Client: The target is a phage tail assembly protein from Muribaculaceae.

Target sequence: MKQAKKNAPMLTISIGGKDLPCRVTMGAMVRFKRSAGYDISQLDSSNLEDLLVFIWCCVLSACNADGVEFDMDFETFADKLNADDVARFFQSMDSPGSDEKKTTPRST

Starting binder: PSERIREMELGLPVSSFLYALTKEFLEQFAGEESEDVRQMKKFRKSLEKKIKKLMKIIKKAANN

The two are predicted to dock like this:
């Protein structure tokens, strides 16, 4: 195992009023290949539907790893994903929480 | 059913979200030369190109 300084995911996503972990993992990449039928390296950023499929896979994998229940299929996930919620995630990330880079001296 | 998610309203936020998400993956596995890392780097280049293109469109619209 690597060091124990493992953290919660930097990003969570709110779906249906629940805050769910969301991380890219090898399990997410495997799930994507099984769902979409091709490797993530071939995912074109113009393909919004498959971009959302990958996010769904990241949530599935992170929830499985963390023991969080999440059994939503993709259509339900996509229906509950609010455009405003995605836009709010973008705003909170356009200064990636470390505009001073990694200097976080008050890490509580 | 979820065709509104396909509209370009989400293109920039979704691409930016995935760009940040995949950055965490690459930082966690920095120094590894696995196929998964190579696939992720290629995907991120596609995201970067899309983000730059969309940002230009938004800036032009804001300057109208």
């Amino acid at each position: 195992m690597k060091q124990a300084k493992k953290n919660a995911p930097m990003l969570t996503i709110s779906i249906g009023g629940k805050d769910l972990p969301c991380r890219v993992t090898m399990g997410a990449m495997v799930r994507f290949k099984r769902s979409a039928g091709y490797d993530i390296s071939q995912l074109d950023s113009s393909n919004l539907e498959d971009l959302l499929v990958f996010i769904w896979c990241c949530v599935l994998s992170a929830c499985n790893a963390d023991g969080v229940e999440f059994d939503m299929d993709f259509e339900t996930f996509a229906d509950k994903l609010n455009a405003d919620d995605v836009a709010r995630f973008f705003q909170s990330m356009d200064s990636p929480g470390s505009d001073e880079k990694k200097t976080t001296p008050r890490s509580t | 059913p979820s065709e509104r998610i396909r509209e370009m309203e989400l293109g920039l936020p979704v691409s930016s979200f995935l760009y940040a998400l995949t950055k965490e993956f690459l930082e966690q596995f920095a120094g590894e030369e696995s196929e998964d890392v190579r696939q992720m780097k290629k995907f991120r280049k596609s995201l970067e190109k899309k983000i730059k293109k969309l940002m230009k469109i938004i800036k032009k619209a804001a300057n109208n």

Consultant: All structures and binding changes here are computed predictions, not observations.

Client: In the binder's first helix, Leu18 packs against target Leu51, Phe54 and Ile55, Leu21 against target Leu11, Cys22 and Cys58, and Thr22 grazes target Val24 and Phe54. With Leu18→Tyr/Leu21→Gln/Thr22→Val, would binding suffer?

Consultant: Yes, severely, in the prediction. No reliable complex emerges. A bulky tyrosine and a polar glutamine may suit this hydrophobic surface poorly, though neither is isolated.

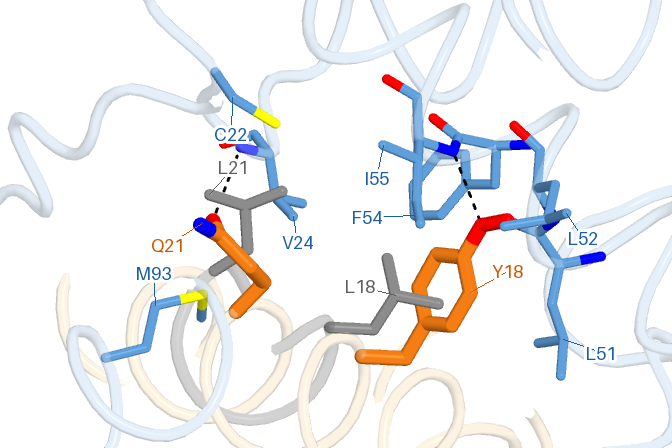
Leu18→Tyr/Leu21→Gln near target Cys22, Leu51 and Phe54, with old side chains gray, new ones orange and target residues blue. In every panel, a dashed line is a polar contact in that particular model; only those that persist from model to model count as bonds in the text.

Client: Binder Pro1 has no steady partner, Arg6 brushes target Leu48, and Phe29 rests on target Met26. Does binding rise after Pro1→Ala/Arg6→Ile/Phe29→Tyr?

Consultant: No, predicted binding stays flat. Ala1 and Ile6 make no lasting contact, while Tyr29 keeps an aromatic ring on target Met26, probably preserving the packing.

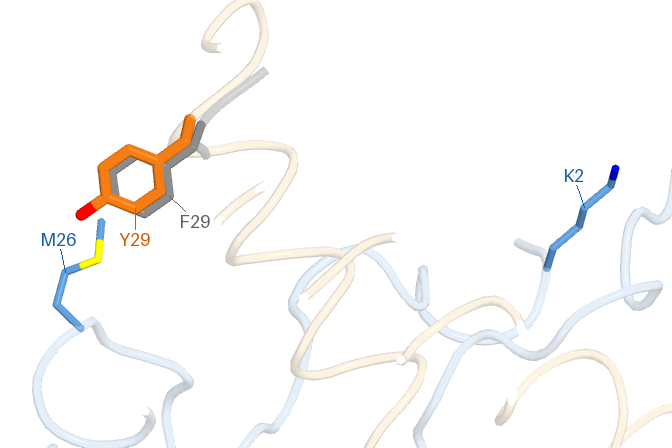
Phe29→Tyr with target Lys2 and Met26.

Client: Binder Glu7 skims target Leu48, Phe25 covers target Val24 and Met29, and Phe43, in the second helix, meets target Ile40, Leu43, Leu51 and Phe54. With Glu7→Trp/Phe25→Asn/Phe43→Trp, is binding tightened or loosened?

Consultant: Greatly loosened, by the look of the model, which cannot place the binder with confidence. Asn25 gives up hydrophobic surface, and Trp43 may overfill its site.

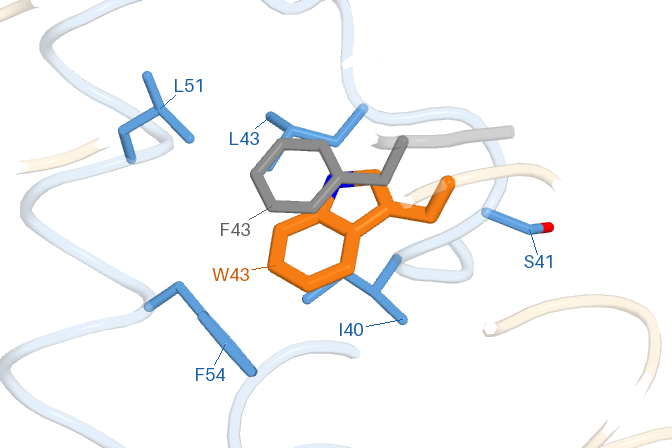
Phe43→Trp among target Ile40, Leu43, Leu51 and Phe54.

Client: Binder Glu24 lies on target Met10, Phe25 on target Val24 and Met29, and Leu47 just reaches target Ser45 and Leu51. Does Glu24→Arg/Phe25→Glu/Leu47→Val reduce affinity?

Consultant: Yes, predicted affinity drops sharply, and the binding position becomes uncertain. A charge at binder position 25, facing nonpolar side chains, is a plausible cause.

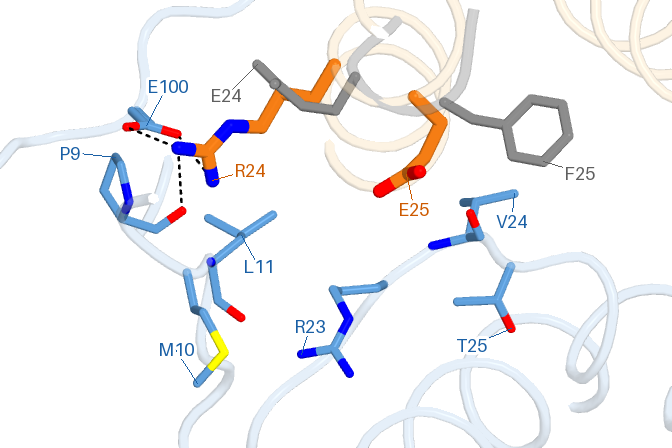
Glu24→Arg/Phe25→Glu near target Met10, Arg23 and Val24.

Client: Binder Glu24 touches target Met10, Met40 touches target Val24 and Met29, and Phe43 sits among target Ile40, Leu43, Leu51 and Phe54. Would binding suffer with Glu24→Phe/Met40→Phe/Phe43→Leu?

Consultant: Yes, it is expected to weaken. The binder shifts, with Phe24 meeting target Pro9 and Leu11, and Phe40 adding target Phe54. Binder Leu43 retains only target Leu43, suggesting it is too small to replace the ring.

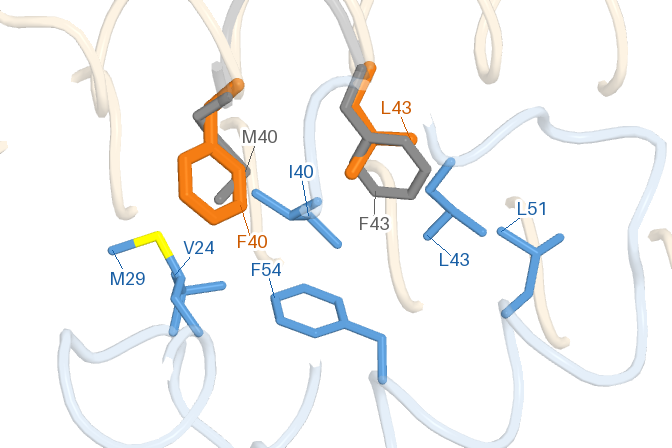
Met40→Phe/Phe43→Leu with target Met29, Leu43 and Phe54.

Client: In the first helix, Gly11 and Lys23 have no steady partners, and Ser15 grazes target Ser45 and Leu51. Determine whether binding rises after Gly11→His/Ser15→Val/Lys23→Met.

Consultant: Yes, predicted binding rises, making this the baseline. His11 hydrogen-bonds to the backbone of target Ser45 and packs against target Ser46 and Leu48. Val15 still only grazes, and Met23 stays clear. Filling the space beside the glycine may help, though the credit cannot be separated.

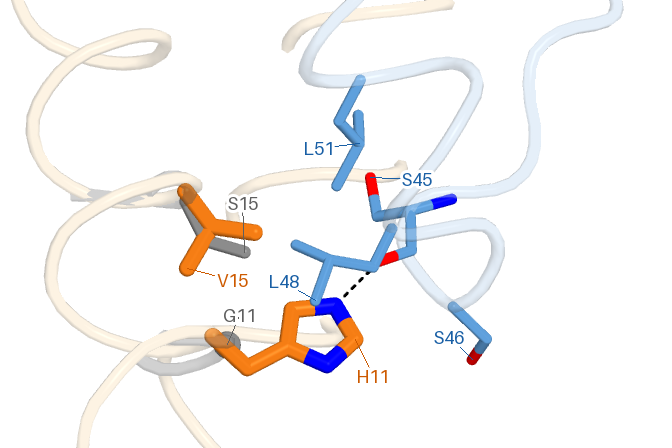
Gly11→His/Ser15→Val beside target Ser45, Ser46 and Leu48.

Client: Binder Leu10, early in the first helix, now packs on target Leu48. Does Leu10→Ala tighten or loosen binding?

Consultant: Seemingly neither, as modelled. Alanine only brushes target Val86, so leucine was probably contributing little.

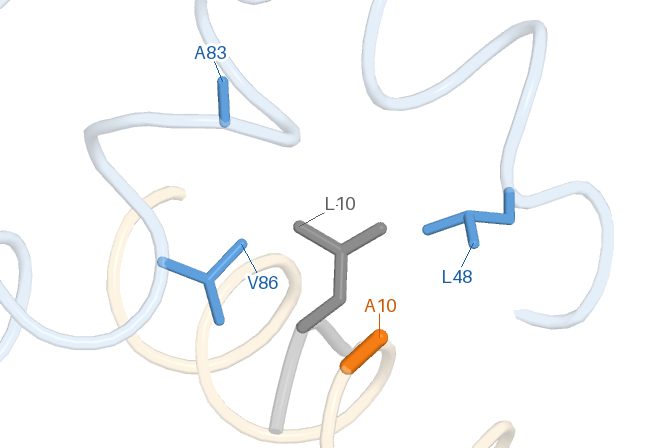
Leu10→Ala near target Leu48, Ala83 and Val86.

Client: Binder Pro13 contacts target Val86, Ser16 target Phe90, and Asp36, in the second helix, target Met29. Does Pro13→Ala/Ser16→Gln/Asp36→Pro reduce affinity?

Consultant: No, predicted affinity increases, and this becomes the baseline. Ala13 packs on target Met93, Gln16 skims it, and Pro36 meets target Met26 and Met29. Removing a proline may steady the first helix, and losing aspartate's charge may suit the methionines, but neither effect is isolated.

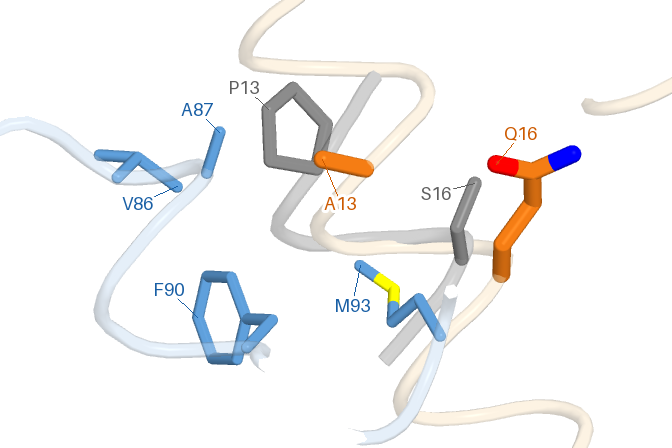
Pro13→Ala/Ser16→Gln near target Val86, Phe90 and Met93.

Client: Binder Ser46, in the second helix, hydrogen-bonds to target Ser45 through both backbone and side chain. Would binding suffer with Ser46→Asn?

Consultant: No, it is predicted to hold steady. Only the backbone bond remains, suggesting the side-chain bond is dispensable.

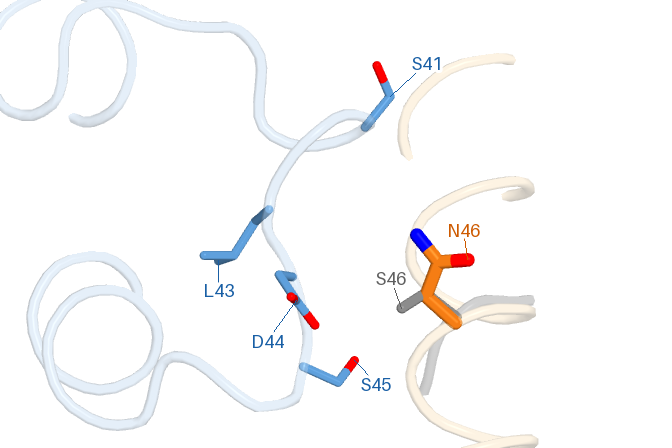
Ser46→Asn beside target Asp44 and Ser45.

Client: Binder Ala20 brushes target Leu11, Leu21 packs on target Leu11 and Cys22, and Phe25 on target Val24, Thr25 and Met26. Does binding rise after Ala20→Gly/Leu21→Val/Phe25→His?

Consultant: No, computed binding falls. Gly20 makes only glancing contacts, and Val21 trades target Cys22 for Arg23. His25 hydrogen-bonds to the backbone of target Val24 but loses target Thr25 and Met26. Reduced hydrophobic cover or a floppier helix could outweigh that bond.

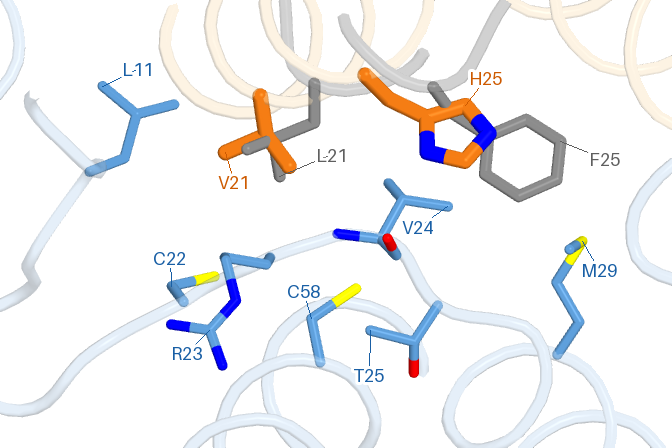
Leu21→Val/Phe25→His near target Leu11, Cys22 and Val24.

Client: Binder Glu48, in the second helix, has no steady target contact. With Glu48→Lys, is binding tightened or loosened?

Consultant: Apparently neither, in the prediction. Lysine finds no partner either, which likely explains why the charge reversal is tolerated.

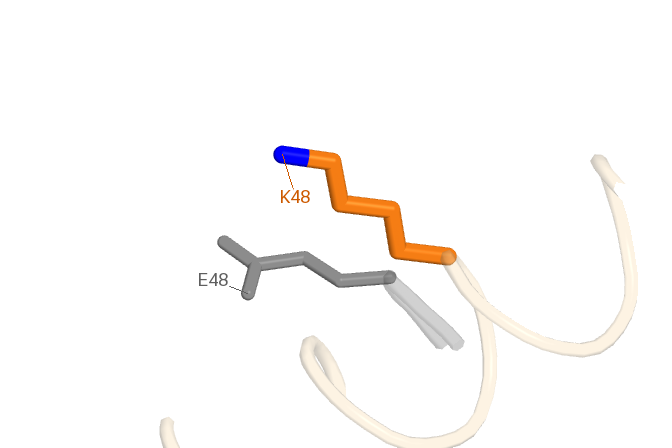
Glu48→Lys, with no target residue near enough to draw.

Client: Binder Leu18 meets target Leu51, Phe54 and Ile55, Leu21 meets target Leu11 and Cys22, and Lys42 meets target Ser41. Does Leu18→Lys/Leu21→Tyr/Lys42→Met reduce affinity?

Consultant: Yes, predicted affinity plunges, leaving no trustworthy arrangement. Burying a charge at position 18 would be costly, and Tyr21 may be too bulky.

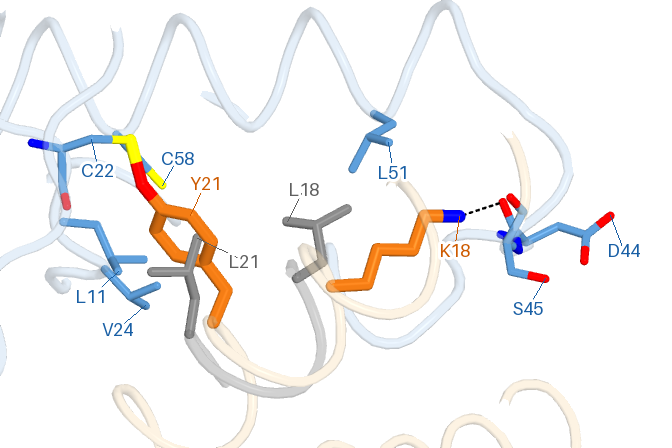
Leu18→Lys/Leu21→Tyr near target Leu11, Cys22 and Leu51.

Client: Binder His11 bonds to the backbone of target Ser45 and packs on target Ser46 and Leu48. Lys42 touches target Ser41, while Lys50 touches target Ser45 and bonds to target Ser46. Would binding suffer with His11→Leu/Lys42→His/Lys50→Thr?

Consultant: No, modelled binding holds steady. Leu11 keeps the packing without the hydrogen bond, while His42 bonds to the backbone of target Ser41 and Thr50 to target Ser45. Either the new bonds compensate or packing is what counts at position 11.

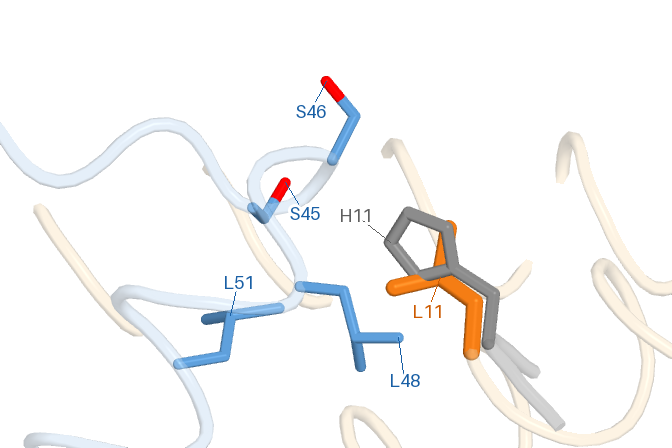
His11→Leu beside target Ser45, Ser46 and Leu48.

Client: Binder Leu10 now rests on target Val86, Glu24 on target Leu11, and Leu47 skims target Ser45 and Leu51. Determine whether binding rises after Leu10→Phe/Glu24→Pro/Leu47→Phe.

Consultant: No, it is predicted to fall. Phe10 reaches target Leu48, Leu52, Leu81 and Ala83, and Phe47 packs on target Ser45. However, Pro24 scarcely reaches target Leu11, and binder Gln39 and Met40 lose target Met29. Proline may distort the first helix.

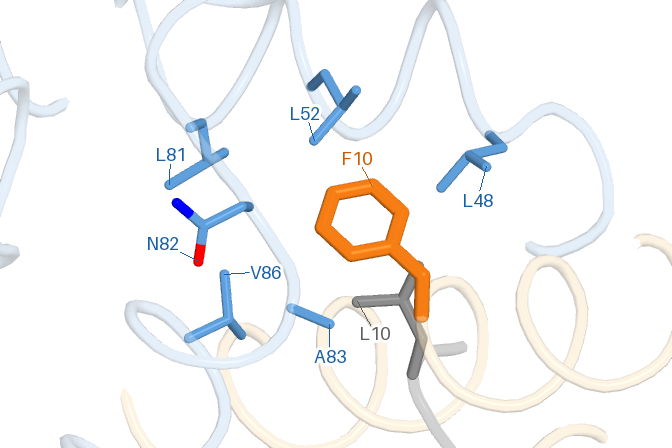
Leu10→Phe among target Leu48, Leu52, Leu81 and Ala83.

Client: Does Leu10→Phe alone, replacing that contact with target Val86, tighten or loosen binding?

Consultant: It tightens predicted binding and becomes the baseline. The ring again reaches target Leu48, Leu52, Leu81 and Ala83, apparently filling a hydrophobic recess that leucine and alanine leave open. The previous loss thus points to Pro24, Phe47 or both.

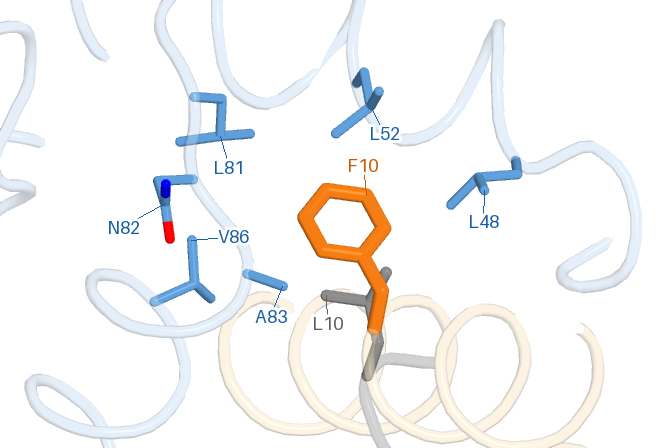
Leu10→Phe with target Leu48, Leu52, Leu81 and Val86.

Client: Binder Leu21 packs on target Leu11 and Cys22. Does Leu21→Phe reduce affinity?

Consultant: Yes, computed affinity decreases greatly. The ring keeps both partners and adds target Val24, so the contacts do not explain the loss. Its shape may fit poorly.

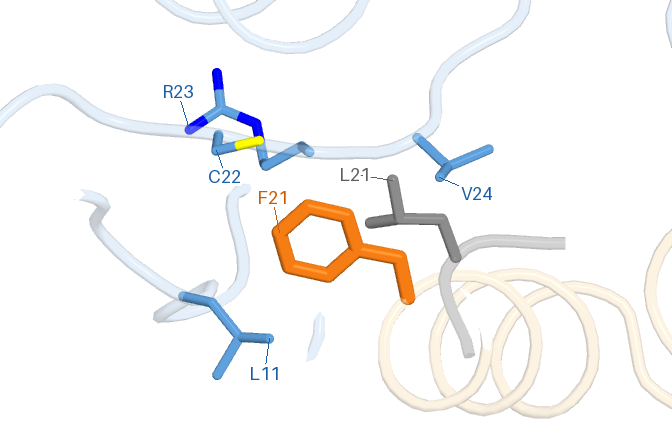
Leu21→Phe near target Leu11, Cys22 and Val24.

Client: Which design is best overall?

Consultant: The one carrying Leu10→Phe/Gly11→His/Pro13→Ala/Ser15→Val/Ser16→Gln/Lys23→Met/Asp36→Pro. It is predicted to bind far better than the start, with a confidently modelled interface.

Final binder: PSERIREMEFHLAVVQFLYALTMEFLEQFAGEESEPVRQMKKFRKSLEKKIKKLMKIIKKAANN

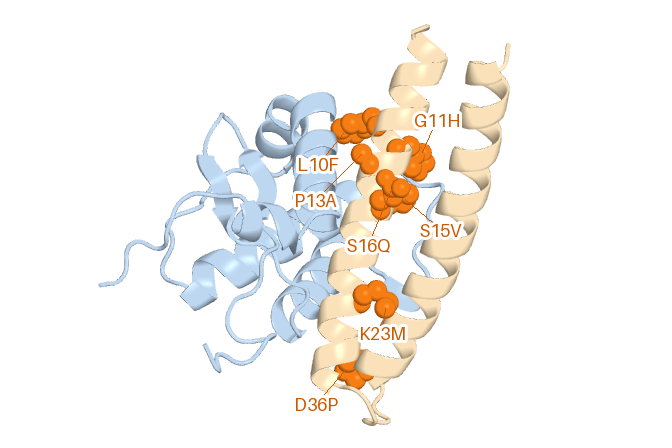
The final complex, target pale blue and binder pale orange, with changed side chains as orange spheres.

Client: What does this target want from a binder?

Consultant: The predictions favor well-fitted hydrophobic side chains on both helices: Phe10 in the recess by target Leu52 and Leu81, Leu18 and Phe43 against target Leu51 and Phe54, Leu21 on target Leu11 and Cys22, and Phe25 on target Val24. Binder Val14 and Phe17 also pack extensively, though neither is varied. Histidine or leucine suits position 11, Pro36 and Met40 cover target Met29, and the polar contacts around target Ser45 tolerate exchanges.

They disfavor an aromatic ring at position 21. With less certainty, since these substitutions come in groups, they also disfavor polar or charged residues at 18, 21 and 25, resizing Phe43, and proline within the first helix.